Minibinder substitutions against a bacterial DUF1330 protein

A tyrosine stands in a loop between two short stretches of strand on the target, a bacterial DUF1330 domain-containing protein, and a 71-residue minibinder is modelled with leucines resting against it. All structures and binding outcomes here are computational estimates, and none has been measured.

Target sequence: MIYFTQLIYVKEGQEAVFHQFEEVAIPLIADHNGRLLARIRPADEAYIEHQIDKPYEIHLVEFDSEADFHAFSRDDRRQQFLHLKEQSVARSVLIQGIRL

Starting binder: MKKVKYRTLLVLRLGPVRLYFKQSEDGKPKLVVARSDKSKEEAKEILREHGVNPKAVLFAGEEEEVEEEEQ

Folding the sequences together gives this model.
Amino acid sequence: MIYFTQLIYVKEGQEAVFHQFEEVAIPLIADHNGRLLARIRPADEAYIEHQIDKPYEIHLVEFDSEADFHAFSRDDRRQQFLHLKEQSVARSVLIQGIRL
Amino acid sequence: MKKVKYRTLLVLRLGPVRLYFKQSEDGKPKLVVARSDKSKEEAKEILREHGVNPKAVLFAGEEEEVEEEEQ
């Protein structure tokens, strides 16, 4: 079981393009033995404390294995639309964690 | 047993529930911990209302179970 926290920083003005990419990429998670456990787009007021820059969106995702995650990343359907991610995402921080 | 010390990167308010995104001082691994003055079952329902599957987070007190002994 592999658990990820993904912090996503979107380029100003490109939010709609990012959402177009998500419409393709998020459904593919389940095709590769993964699960989107949370998708949070916090308002500014929701940030009580931040030691890092405020992400645009936060995902909590798990996969049954590291191989499943790599297969998701290599999926041709995802790769076909990767240009939407590159146009819209300023940076993405993917952090592998532990969940009980 | 070596206890892993975690620092808080973000705290988000989701109604009466606060989510703490924590990272160990060595940069790995991360935990997400929910704290609330509500019961655990009420907090889970609040998380679901905000699009967070309760299985994705630890509740206050559960984070101690991820501390592991390292030599």

The binder's first strand, from L9 to R13, pairs with the target backbone between A46 and Q51. Its third strand meets target L60, I95 and I98, and a later loop crosses target L37. Each mutant is built on and compared with the working design, the best so far.

Q: Does L12→I + R13→I reduce predicted binding to the target?

A: No, predicted binding holds. In the first strand, isoleucine 12 touches target P42 and Y47 as leucine did. Isoleucine 13 keeps arginine's backbone hydrogen bond to target A46 and its contact with I48, adding some packing against A46. Isoleucine suits strands but offers no clear gain, so neither substitution is kept.

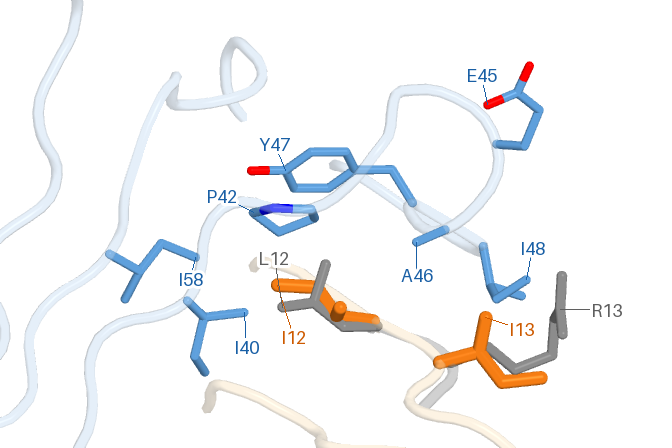
L12→I + R13→I near target P42, A46, Y47 and I48, with old side chains gray, new ones orange and target residues blue. These views use one predicted model apiece and draw its polar contacts as dashes; a bond that most other predictions lack is treated as absent in the text.

Q: How does R13→K + V32→I affect the binder's computed affinity?

A: There is no discernible effect. Lysine 13 preserves the charge and the contacts with target A46 and I48, while position 32, in the third strand, still leans on target L60. Binder F21 gains target T5, and binder R18 loses target I48. These conservative substitutions seem tolerated but are not adopted.

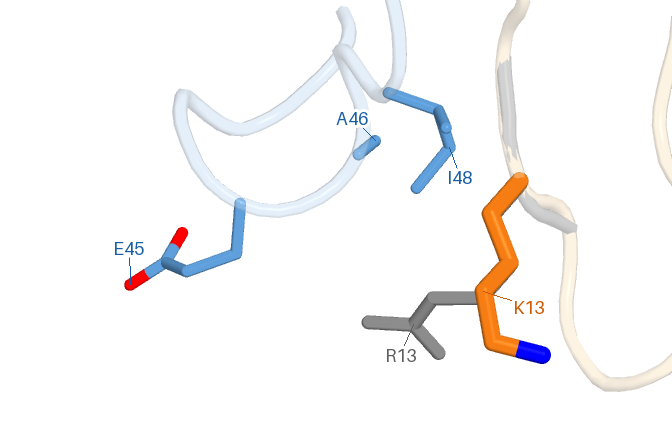
R13→K beside target E45, A46 and I48.

Q: Does M1→G + K55→R reduce the binder's predicted affinity?

A: No, it raises it, and both enter the working design. Position 1 has no lasting target contact either way. In the loop, arginine 55 retains lysine's salt bridge to target E62 and backbone hydrogen bond to R99, stays near the positive R35 and R99, and loses contact with L37. These contacts do not explain the gain.

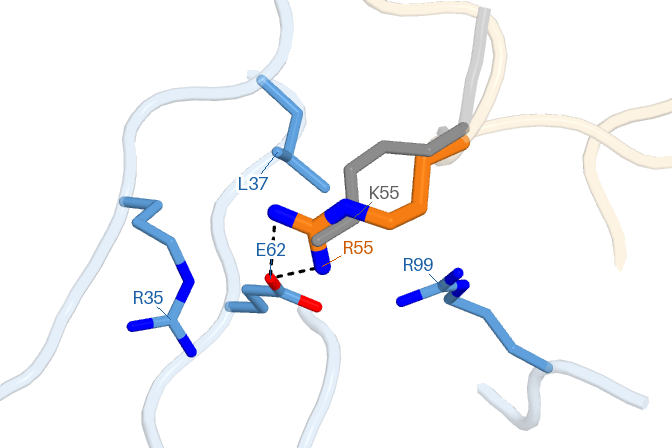
K55→R among target R35, L37, E62 and R99.

Q: Could you advise whether R13→G + E64→D weakens or strengthens the modelled grip?

A: It weakens it greatly, leaving no reliable placement on the target. Binder R13 had paired with target A46 and rested on I48, whereas loop residue E64 had no steady partner. Glycine's flexibility may unsettle the strand pairing, though it is not tested alone.

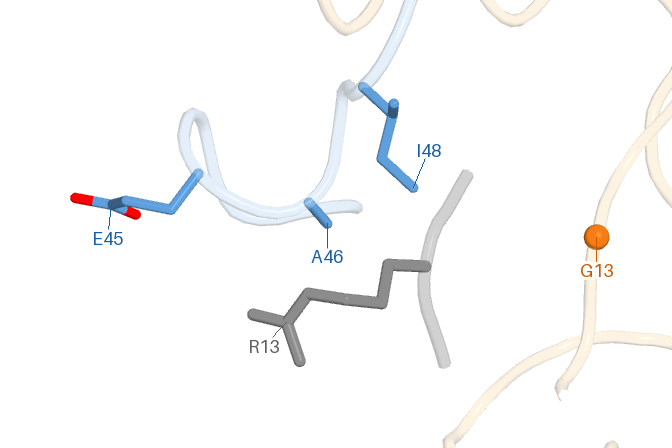
R13→G laid onto the earlier pose, beside target E45, A46 and I48.

Q: Is F21→N + A56→R expected to reduce binding?

A: Yes, severely, and the bound arrangement becomes uncertain. Binder F21, in the second strand, had covered target I58, while loop residue A56 sat against target L37. A polar amide and a long charged side chain both seem ill suited to these greasy surfaces, and either could be responsible.

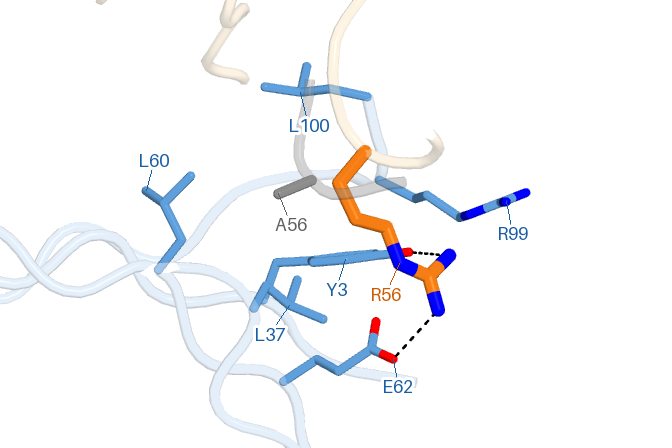
A56→R among target Y3, L37, L60 and L100.

Q: What is the effect of L9→F + L10→Y on predicted affinity?

A: It falls sharply, and no dependable complex emerges. Binder L9 had paired with target Q51 and touched I52, and binder L10 had nestled among target Y47, H50, I52 and P55. The rings together may crowd the first strand, or tyrosine's hydroxyl may be buried without a partner.

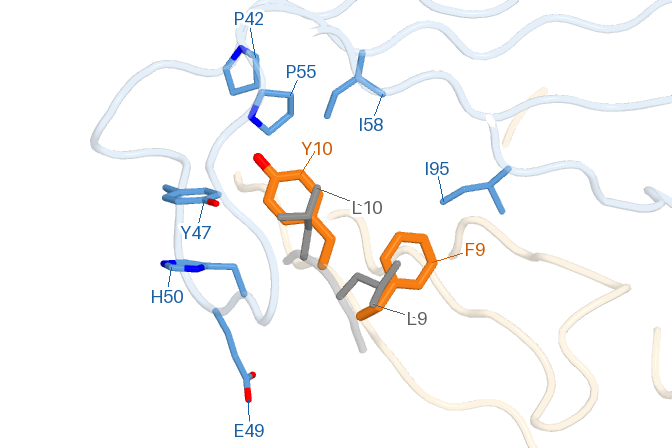
L9→F + L10→Y near target Y47, E49, H50 and P55.

Q: Does P29→A + N53→E lower the computed affinity?

A: No, it raises it, and both are carried forward. In the third strand, proline had pressed on target I95, while alanine only grazes I95, Q96 and G97. Loop position 53 keeps its backbone bond and packing with target L37. Binder Q23 gains target I95 and binder K30 gains target Y3 and F4, although binder A56 loses target L60. Removing proline may let the strand settle, but glutamate's share is unknown.

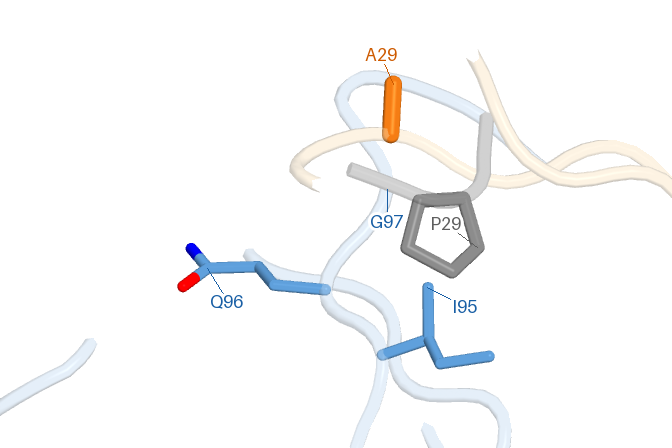
P29→A beside target I95, Q96 and G97.

Q: Does T8→Y + E68→W weaken or strengthen the predicted grip?

A: It weakens it. First-strand position 8 only skims target Q51, and as tyrosine E49 too. In the binder's tail, tryptophan gives up glutamate's salt bridge and packing with target R99 and finds no steady replacement. Binder L12 and Q23 also lose target I40 and I95, respectively. Any of these losses could contribute.

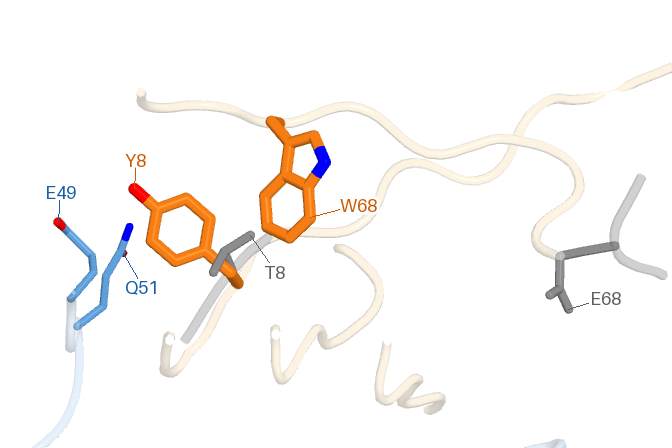
T8→Y + E68→W with target E49 and Q51, the old binder laid onto the new pose.

Q: Does A56→K + E69→L reduce modelled binding?

A: Yes, it reduces it. Lysine 56 keeps alanine's contact with target L37, reaches Y3 and L100, and hydrogen-bonds to Y3, while binder R55 loses a contact it had regained with target L37. Tail position 69 stays unengaged. Placing a charge among hydrophobic residues may cost more than the added contacts return.

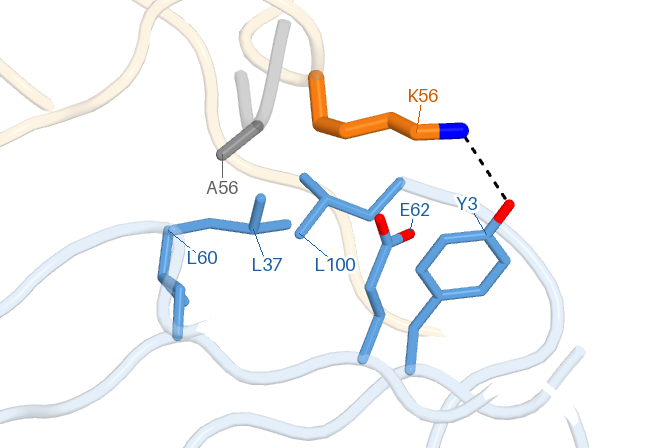
A56→K among target Y3, L37, L60 and L100.

Q: How does F21→L + L58→S affect expected affinity?

A: It makes little difference, and neither is kept. Leucine 21 loses the ring's contact with target I58 and merely brushes L7, while loop position 58 remains marginal to target L100. Binder A56 gains a backbone bond to target Y3, and binder Q23 loses target I95. Position 21 apparently need not be aromatic.

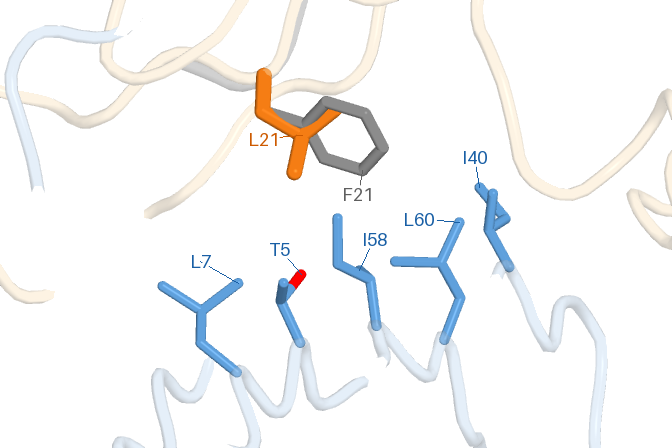
F21→L near target T5, L7, I58 and L60.

Q: Does T8→S + V52→Y reduce the binder's predicted affinity?

A: Yes, drastically, and the binder cannot be placed with confidence. Binder T8 had hardly met target Q51, but loop residue V52 had fitted against target A38 and I40. Tyrosine may be too large there, though serine's part cannot be separated.

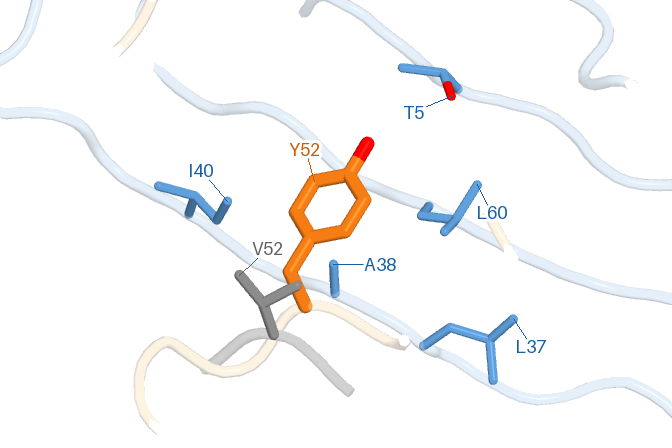
V52→Y near target L37, A38 and I40.

Q: Could you tell me whether H50→Y + E68→V loosens or tightens the computed grip?

A: Neither, it is essentially unchanged, and the working design stands. Helix position 50 goes from grazing target R39 and I40 to grazing only R39. Valine 68 forfeits the salt bridge and packing with target R99, which suggests that this tail contact is dispensable.

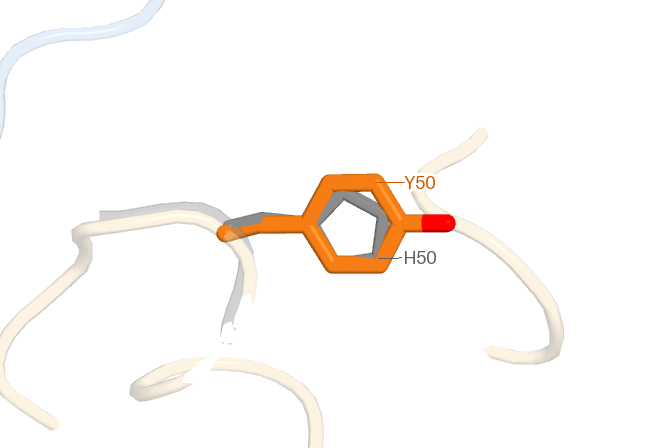
H50→Y, with no target residue near enough to draw.

Q: Does K30→L + E68→V reduce predicted binding?

A: No, it increases it, and both join the working design. In the third strand, lysine 30 had touched target Y3, F4, T5, I95 and G97. Leucine keeps T5 and I95, and its backbone now pairs with target Q96 and I98. Valine 68 again lets go of target R99. Binder F21, A56 and V66 gain target T5, L60 and L100, respectively, while binder Q23 and R55 lose target I95 and L37. An uncharged side chain plausibly seats the strand better, although K30→L is never tried alone.

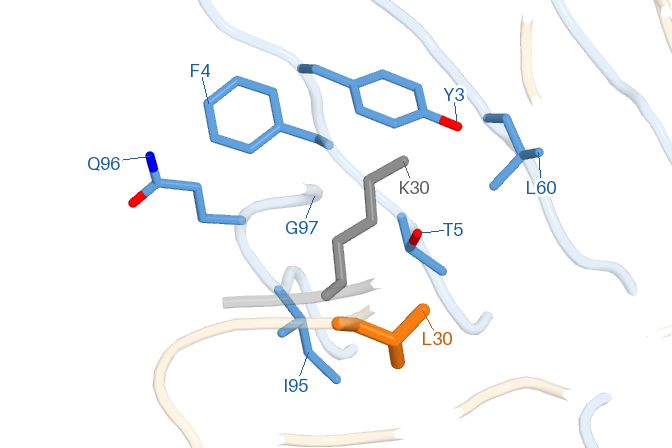
K30→L among target Y3, T5, I95 and Q96.

Q: What does V32→K + E53→D do to modelled affinity?

A: It decreases it. Lysine 32 still touches target L60 and adds a hydrogen bond to T5, while aspartate 53 preserves the contacts with target L37. However, binder L30 loses its backbone bond to target Q96, and binder F21 and A56 lose target T5 and L60. A charge in this hydrophobic patch may disturb its neighbours.

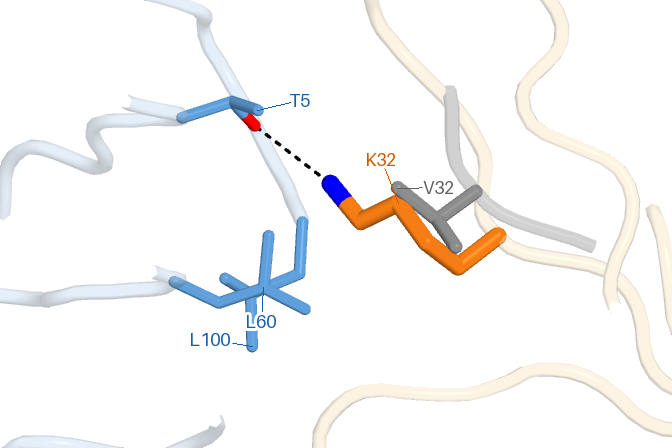
V32→K near target T5, L60 and L100.

Q: Does L14→Y + H50→Y reduce the expected affinity?

A: No, it leaves it about as it is, and neither is adopted. First-strand tyrosine 14 lies against target I40 and A46, where leucine only brushed I40. Tyrosine 50 loses histidine's faint contact with target R39, and binder F21 loses target T5. The gains and losses may cancel.

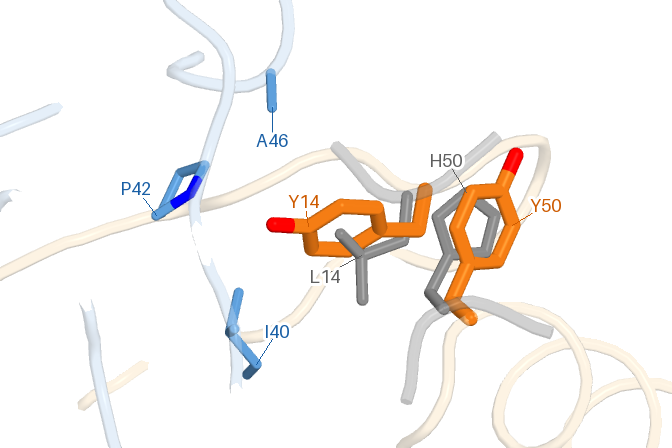
L14→Y + H50→Y with target I40, P42 and A46.

Q: Would Y6→F + L10→F weaken or strengthen the predicted grip?

A: Neither, so the working design stays. In the first strand, phenylalanine 6 rests on target I98, which tyrosine scarcely reached. Phenylalanine 10 keeps target Y47, H50, I52 and P55 and adds L7 and I58. A ring can evidently fit, so the trouble with L9→F + L10→Y more likely involves the hydroxyl or position 9.

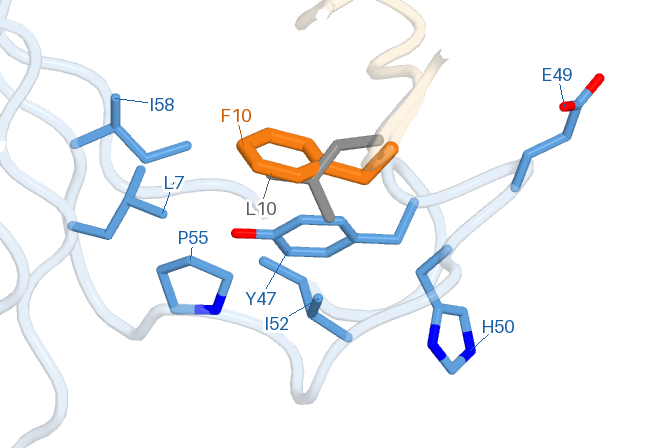
L10→F among target L7, Y47, H50, I52, P55 and I58.

Q: Does L31→Y + R55→L reduce computed binding?

A: No, it holds, though neither substitution is kept. Third-strand tyrosine 31 makes less contact with target I98 than leucine did. Leucine 55 trades the salt bridge to target E62 and the backbone bond to R99 for packing on L37, and binder R18 loses target I48. Relief from repulsion by target R35 may offset the losses.

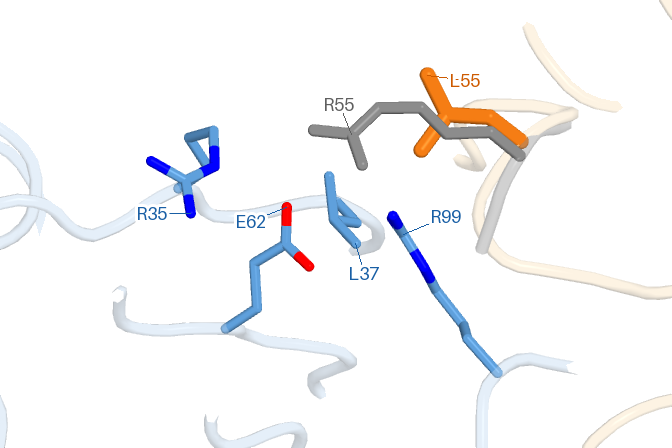
R55→L among target R35, L37, E62 and R99.

The best design overall carries M1→G + P29→A + K30→L + N53→E + K55→R + E68→V. It is predicted to bind far better than the start, with a confidently modelled interface.

Final binder: GKKVKYRTLLVLRLGPVRLYFKQSEDGKALLVVARSDKSKEEAKEILREHGVEPRAVLFAGEEEEVEVEEQ

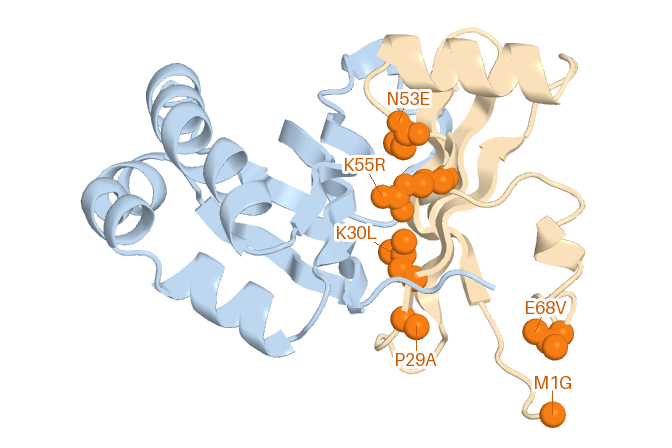
The final complex, with the target pale blue, the binder pale orange and side chains that differ from the start as orange spheres.

The predictions favor a binder that pairs backbones with this target and backs the pairing with hydrophobic side chains. Binder positions 9 to 13 follow target A46 to Q51, position 30 pairs with target Q96 and I98, and positions 51 and 53 meet target R39 and L37. On the binder, leucine or phenylalanine serves at 10 and 21, leucine or isoleucine at 12, and valine or isoleucine at 32. The favored combination also has alanine at 29 and 56, leucine at 30, valine at 52 and glutamate at 53. Position 55 accepts arginine or leucine, and the salt bridge at 68 appears optional.

Because substitutions come in pairs, the cautions are inferences: avoid glycine at 13, phenylalanine at 9 together with tyrosine at 10, asparagine at 21, a bulky ring at 52, large aromatics at both 8 and 68, and long positive side chains at 32 or 56.